The starting design is a 73-residue helical minibinder against a response regulator from Solirubrobacterales.

Target sequence: MSRVLVVDDDPDIVDLLRLRLELAGHTVRTASNGELGWEAILDEVPDLAVLDVSMPRLDGLSLTRRLRGHAETAGLPILVLTAAVQTADAENAIAAGATAYAKKPFSPKALALRVQAMLEDPGA

Starting binder: SEEEEIEIVVFLLSNIGMTPEESVAKMYSFKKNGYMEMLLEIGDEAISRMPDGPSKVKHRKMLQAVKLIEASQ

Co-folded model of the target and the binder:
């Protein structure tokens, strides 16, 4: 099964995402902000990262850009979670280098299916 | 109504030590981030598989609250 990292500063969202992804058979690590997410990825590069945009310290788009600029993680599949209030939010995620994005509120089941599809075709 | 939703959340979260102000702030955060919708999809059975502890209790209480809010439509 695949290793997935979830980076989101809302522990309640993290709990539900972890639960859904573990039910789908993934091994899940979590980080509560972008700097901790960066450190966790450098410690062990996951098979896919799920990044919330709105985080303290290092936001999800800034983390995405940092990962893309780092040779060992430049190809990491990244799913960005966005509030999606404006069309520009999706464009910003793609411009930062995200592999895909999902709008909040999202279906945990649909998100798990998206994660599985991205893992099966990581070549984006 | 929003007032009824606030009352339900404040009541149920007071059982885990939240002040009314904390409960209201948390409710608005939950509405913004989609937690209540996620919780309804996840359901009681999936939550029961969580490790025992304060997080599991909180999610169970919140699911109970959301179900009461739906029933009061």
């Amino acid at each position: 099964m695949s290793r997935v990292l979830v980076v989101d500063d809302d522990p309640d969202i993290v709990d539900l995402l972890r639960l859904r992804l573990e039910l789908a058979g993934h091994t899940v690590r979590t980080a509560s902000n972008g700097e901790l997410g960066w450190e966790a990825i450098l410690d062990e590069v996951p098979d896919l990262a799920v990044l919330d945009v709105s985080m303290p310290r290092l936001d999800g788009l800034s983390l995405t850009r940092r990962l893309r600029g780092h040779a060992e993680t430049a190809g990491l599949p990244i799913l960005v979670l966005t509030a999606a209030v404006q069309t520009a939010d999706a464009e910003n995620a793609i411009a930062a280098g995200a592999t895909a994005y999902a709008k909040k509120p999202f279906s945990p089941k649909a998100l798990a299916l998206r994660v599985q599809a991205m893992l099966e075709d990581p070549g984006a | 109504s929003e007032e009824e939703e606030i009352e339900i959340v404040v009541f149920l979260l007071s059982n885990i030590g939240m002040t009314p102000e904390e409960s209201v702030a948390k409710m608005y955060s939950f509405k913004k981030n989609g937690y209540m919708e996620m919780l309804l999809e996840i359901g009681d059975e999936a939550i029961s598989r969580m490790p025992d502890g304060p997080s599991k209790v909180k999610h169970r209480k919140m699911l109970q609250a959301v179900k009461l809010i739906e029933a009061s439509q």

The binder's third helix lays Tyr35, Met38, Leu39 and Ile42 across a nonpolar patch around target Leu16. On one side, binder Lys26 and His59 meet the target's acidic Asp12; on the other, binder Glu41 reaches target Ser107 and Lys109. All structures and effects on binding here are computed, reflecting a prediction model's judgment of the interface rather than any measurement.

Each candidate makes two replacements in the incumbent, the best binder so far, so neither can take sole credit or blame. Replaced residues are always the binder's, and their contact partners the target's.

What does K26Q/H59N do, given that Lys26 forms a salt bridge with Asp12 and His59 hydrogen-bonds to Asp15?

Prediction: The pair is expected to hurt. No reliable pose emerges, perhaps because a neutral amide cannot replace lysine's attraction to the acidic patch.

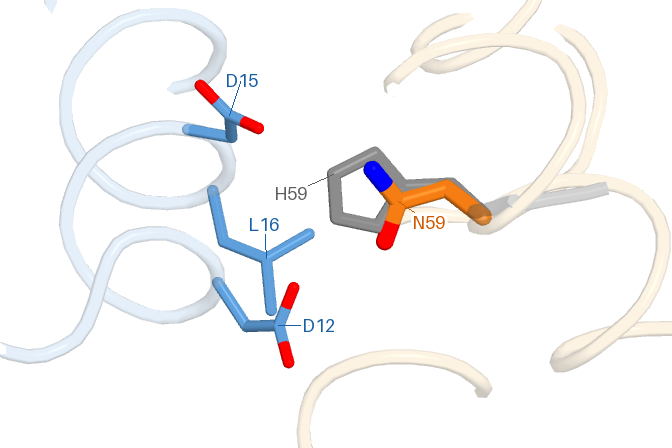
H59N beside target Asp12, Asp15 and Leu16, with the old side chain gray, the new one orange and target residues blue. These views use one predicted model apiece and draw its polar contacts as dashes; the text counts only contacts that most of the models share.

How does F30P/H59D fare, where both original rings rest against Asp12?

Prediction: It comes out behind, with no dependable placement. Proline probably disturbs the second helix, while aspartate may repel the target's acids.

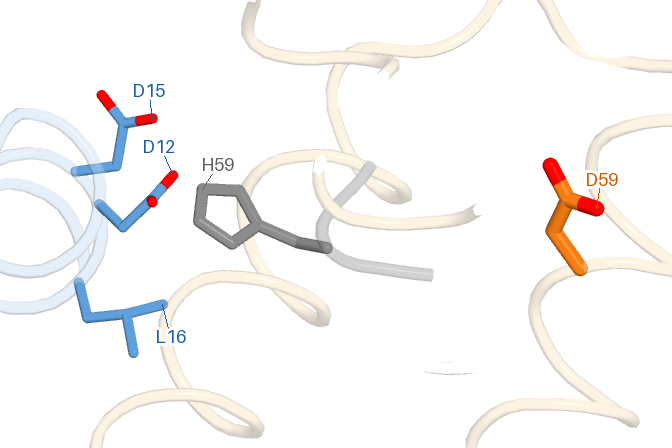
H59D overlaid on the earlier pose, with target Asp12, Asp15 and Leu16.

What about E41K/H59F, which replaces Glu41, hydrogen-bonded to Ser107 and the Lys109 backbone, along with Asp15's partner His59?

Prediction: This is expected to hurt badly, and the binder's position becomes uncertain. Neither new side chain can accept a hydrogen bond, a plausible cause.

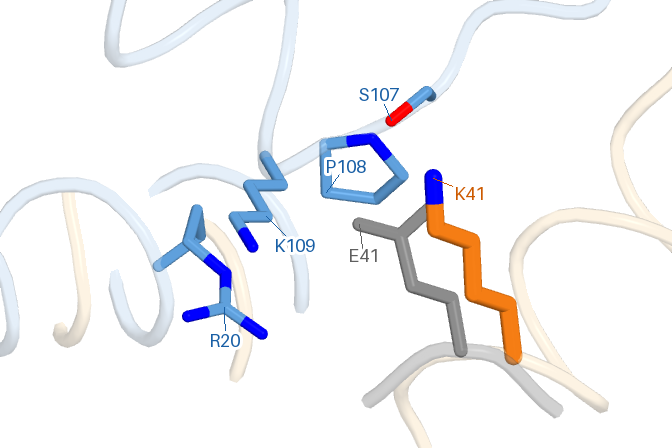
E41K overlaid on the earlier pose, with target Ser107, Pro108 and Lys109.

Ile42 nestles against Leu16, Arg20 and Pro108, while Ser55 grazes Asp15. What follows from I42R/S55E?

Prediction: The candidate falls far behind and lacks a credible pose. Arginine likely crowds a nonpolar site, and both new charges may face like charges on the target.

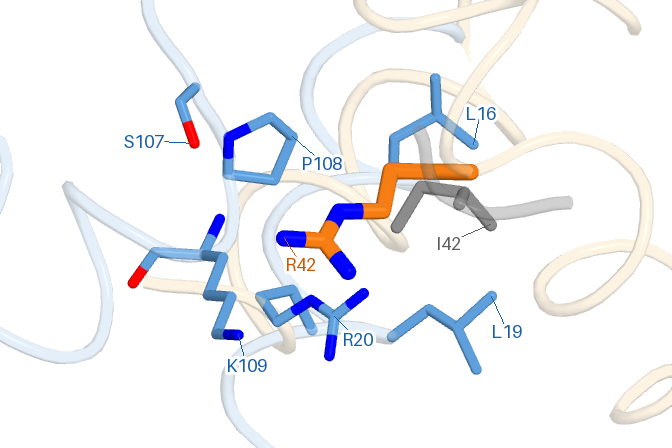
I42R overlaid on the earlier pose, with target Leu16, Arg20 and Pro108.

Tyr35 covers Asp12, Ile13 and Leu16, and Ala46 touches Leu19. How does Y35D/A46P compare?

Prediction: It is predicted to be severely damaging, leaving the docking unresolved. Aspartate trades a broad ring for charge near the target's acids, and proline may kink the main contact helix.

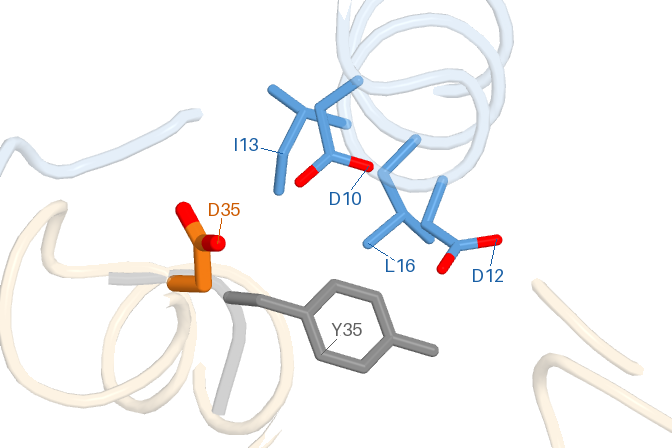
Y35D with target Asp10, Asp12, Ile13 and Leu16.

What happens with E41L/I47M, where Glu41 bonds to Ser107 and Lys109, and Ile47 only brushes Leu19?

Prediction: Binding is expected to suffer. No clear pose is found, possibly because leucine cannot make glutamate's hydrogen bonds.

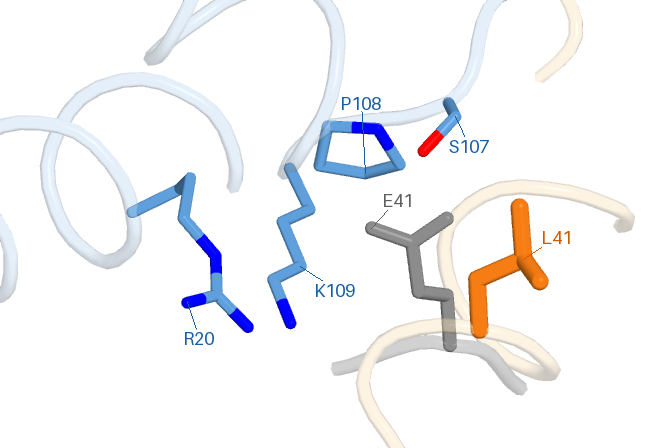
E41L with target Ser107, Pro108 and Lys109.

Gly34 skims Pro105, and Met38 fits among Leu16, Leu17, Phe106 and Pro108. What does G34A/M38F bring?

Prediction: It comes out far behind, without a trustworthy placement. A rigid ring may not fit where methionine bends, and alanine could strain the binder's loop.

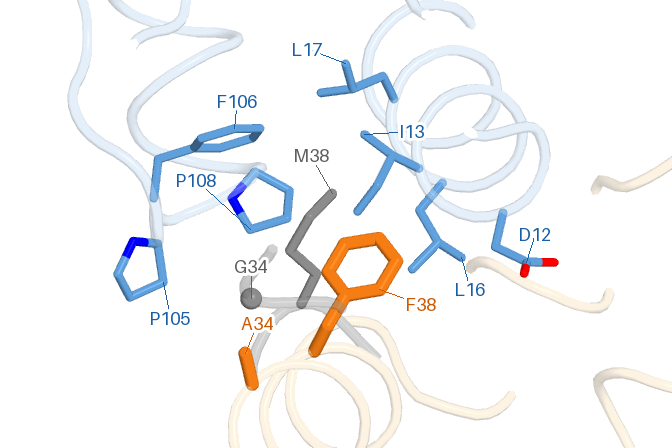
G34A/M38F overlaid on the earlier pose, with target Leu16, Pro105, Phe106 and Pro108.

What of L12I/E41D, where Leu12 has no lasting target contact and Glu41 bonds to Ser107 and Lys109?

Prediction: This is expected to help, and it becomes the incumbent. Asp41 keeps both hydrogen bonds and also presses against Lys109, while binder Met38 gains target Ile13. The shorter acid may draw this edge closer, though binder Ile12, still away from the target, could contribute internally.

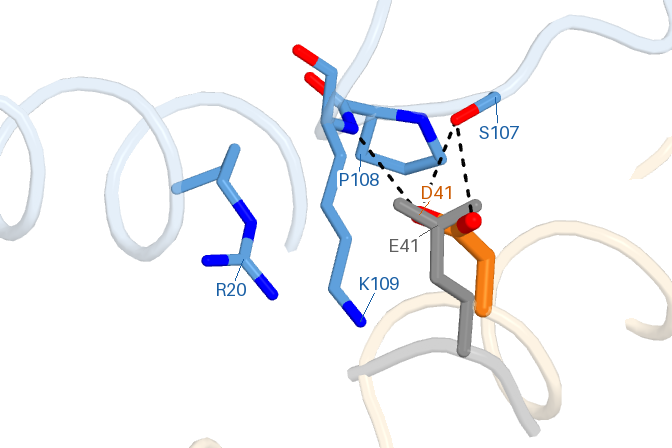
E41D with target Ser107, Pro108 and Lys109.

Ser14 makes no regular contact, whereas His59 meets Asp12, Asp15 and Leu16. How does S14A/H59I perform?

Prediction: It is predicted to be damaging. Ile59 touches only Asp15, without a hydrogen bond, and binder Asn33 and Glu37 lose contacts too. A nonpolar branch seems poorly suited to this acidic surface.

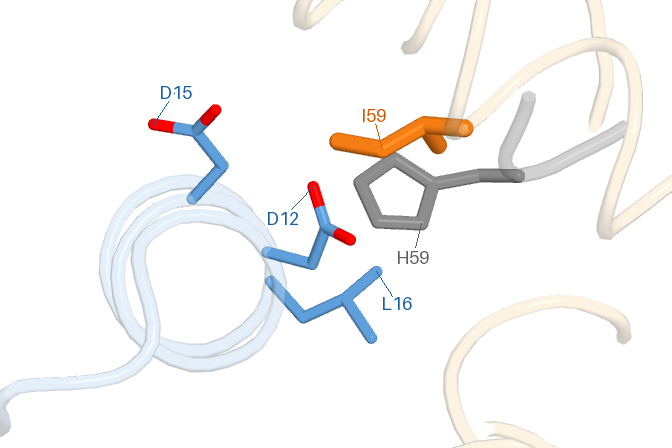
H59I with target Asp12, Asp15 and Leu16.

What results from L39F/D41L, with Leu39 lying on Leu16 and Asp41 bonded to Ser107 and Lys109?

Prediction: It is expected to hurt greatly, and no pose is convincing. Losing the acid's hydrogen bonds and crowding target Leu16 could both contribute.

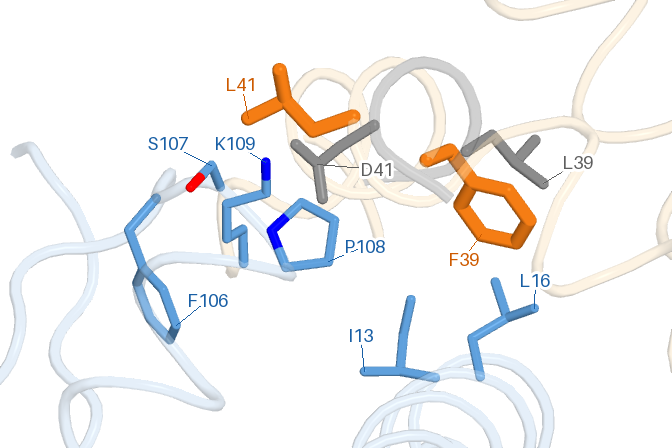
L39F/D41L with target Leu16, Ser107, Pro108 and Lys109.

Asn15 has no consistent partner, and Ile42 contacts Leu16, Arg20 and Pro108. Where does N15Q/I42V land?

Prediction: Far ahead, making it the new incumbent. The binder shifts, and Val42 exchanges Leu16 for Leu19. In the binder's first helix, Ile12 and Gln15 reach target Leu19, and Ile16 meets target Asp15 and Arg18. Binder Asn33 and Glu37 give up contacts, but recruiting another helix, perhaps allowed by the smaller valine, appears to outweigh that.

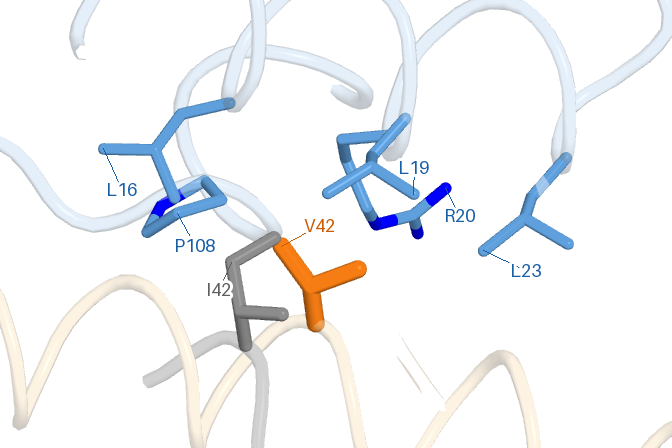
I42V with target Leu16, Leu19, Arg20 and Pro108.

What is the effect of F30M/I47V, when Phe30 leans on Asp12 and Leu16 and Ile47 has no stable contact?

Prediction: It is predicted to be advantageous, and both replacements are kept. Met30 has the same partners and Val47 stays off the target, so the contacts do not explain the gain. Flexible methionine may simply fit better.

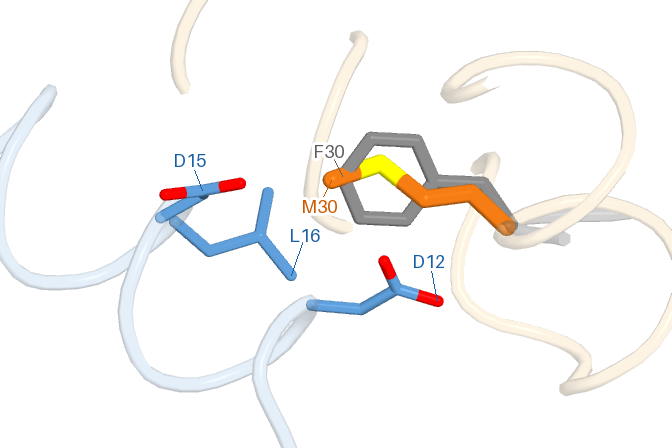
F30M with target Asp12, Asp15 and Leu16.

Binder Ile12 now just grazes Leu19, and Met30 sits on target Asp12 and Leu16. What does I12V/M30Y do?

Prediction: It comes out behind. Both positions keep their partners, but binder Tyr35 loses Leu16 and Val42 loses Arg20, while Met38 and Asp41 gain contacts. A ring at position 30 may nudge its neighbors out of place.

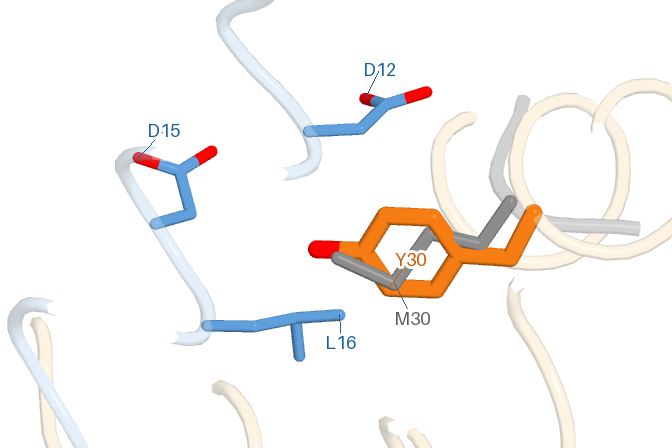
M30Y with target Asp12, Asp15 and Leu16.

How about Y35W/M38I, where Tyr35 now hydrogen-bonds to Asp10 and Met38 spans Leu16, Pro105, Phe106 and Pro108?

Prediction: This is predicted to be highly damaging. Trp35 reaches Pro105 but loses Asp10, Ile38 retains only Leu16 and Pro108, and binder Asp41 loses both hydrogen bonds. Tyrosine's hydroxyl and methionine's reach may each help seat the helix.

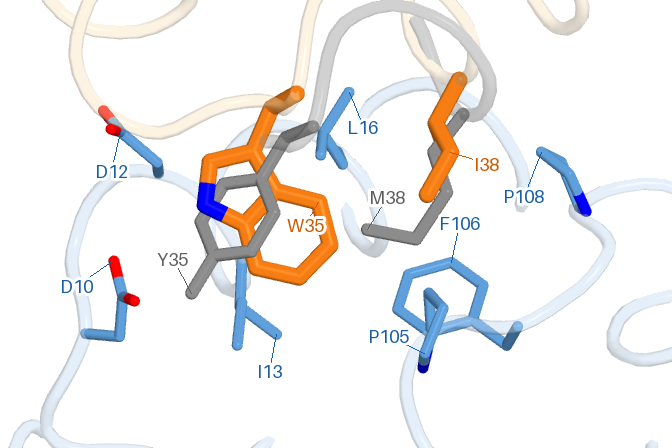
Y35W/M38I with target Asp10, Leu16, Pro105, Phe106 and Pro108.

Binder Leu13 lightly touches Leu19, while Glu45 pairs with Arg20 and rests on Leu23. What comes of L13K/E45P?

Prediction: It is expected to hurt sharply, with no settled pose. Proline removes the salt-bridging acid and probably distorts the third helix, while lysine may upset nonpolar packing.

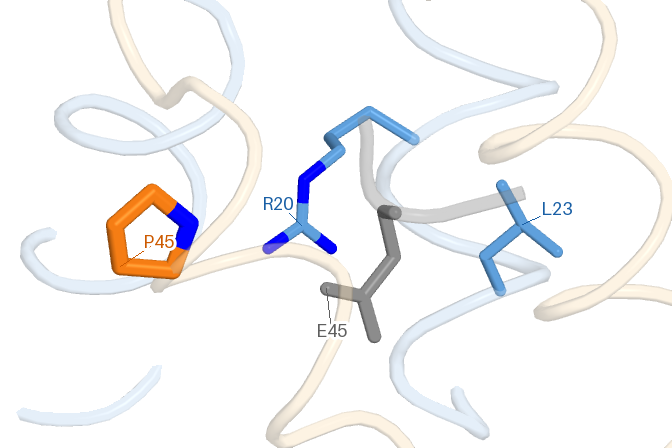
E45P overlaid on the earlier pose, with target Arg20 and Leu23.

What changes with K26H/L39V, given that Lys26 now bridges to both Asp12 and Asp15, and Leu39 touches Leu16?

Prediction: The candidate ends up far behind. His26 offers a hydrogen bond to Asp12 in place of the salt bridges, though Val39 keeps its partner. The pose moves and binder Ile16 leaves the target, suggesting that lysine's charge helps hold that side down.

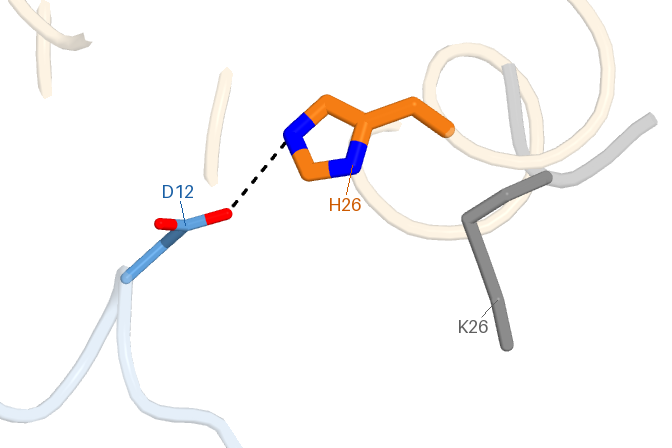
K26H with target Asp12, the two binders superimposed.

Met18, in a binder loop, brushes Asp15, and Leu39 meets Leu16. How does M18T/L39M turn out?

Prediction: It is predicted to be very damaging, and no reliable arrangement emerges. The contacts offer little explanation, though leucine's particular shape may matter.

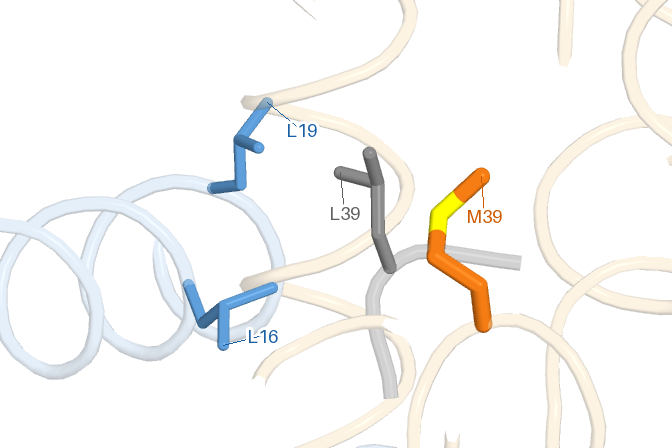
L39M overlaid on the earlier pose, with target Leu16 and Leu19.

What does K26L/A46H yield, with Lys26 paired to Asp12 and Asp15, and Ala46 at the fringe of Leu23?

Prediction: It is expected to hurt considerably, leaving the placement uncertain. Leucine cannot form salt bridges, and histidine may be too bulky for alanine's place.

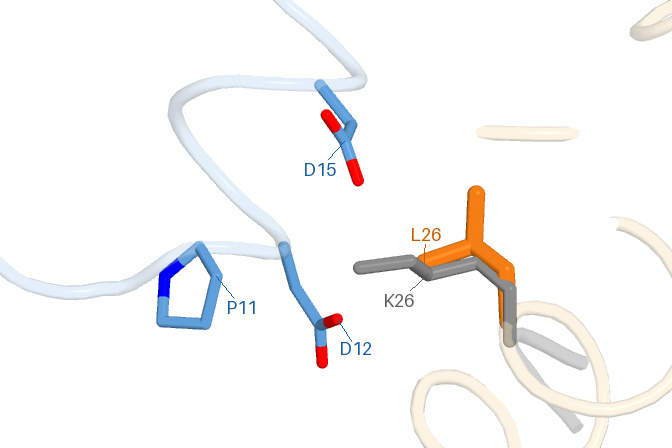
K26L with target Pro11, Asp12 and Asp15.

Pro20 has no persistent contact, while Tyr35 bonds to Asp10 and covers Asp12, Ile13 and Leu16. What about P20S/Y35L?

Prediction: It comes out far behind. Leu35 keeps the other partners but loses Asp10. The binder shifts, its Lys26 and Asn33 taking up Asp10 as its Ile16 lifts away, so tyrosine may help set the overall orientation.

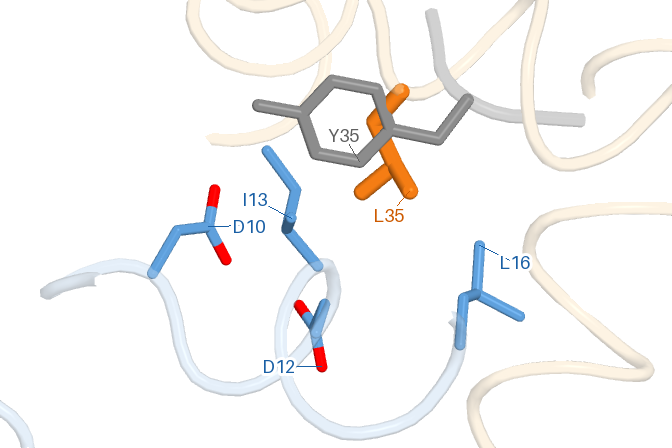
Y35L with target Asp10, Asp12, Ile13 and Leu16.

The best design overall carries L12I/N15Q/F30M/E41D/I42V/I47V. It comes out far ahead of the start in the prediction, with a confidently modelled interface.

Final binder: SEEEEIEIVVFILSQIGMTPEESVAKMYSMKKNGYMEMLLDVGDEAVSRMPDGPSKVKHRKMLQAVKLIEASQ

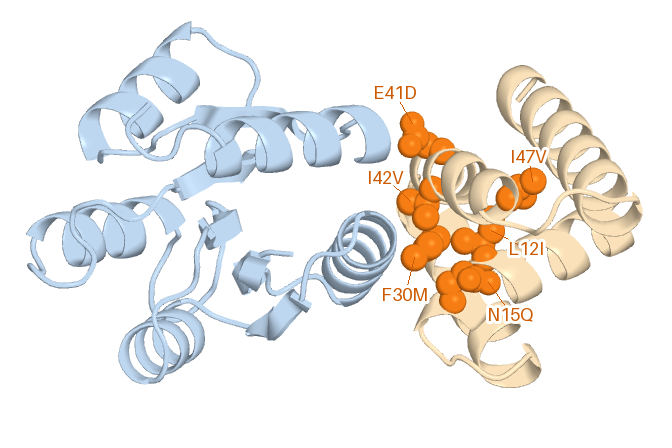
The final complex, with the target pale blue, the binder pale orange and side chains that differ from the start as orange spheres.

What does this target want from a binder? The predictions favor a closely fitted nonpolar center with polar anchors around it. Binder Met30, Tyr35, Met38 and Leu39 surround target Leu16, a small Val42 sits against Leu19, Arg20 and Pro108, and binder Ile16 adds contact from the first helix. At the edges, they favor a positive Lys26 facing target Asp12 and Asp15, Tyr35's hydrogen bond to Asp10, and a short acid at position 41 for Ser107 and the Lys109 backbone. Binder Glu45 adds a salt bridge to Arg20.

Although the replacements all came in pairs, the predictions argue against removing those anchors, putting proline in the contact helices, reshaping Met38 or Leu39, or placing a large charged side chain at position 42.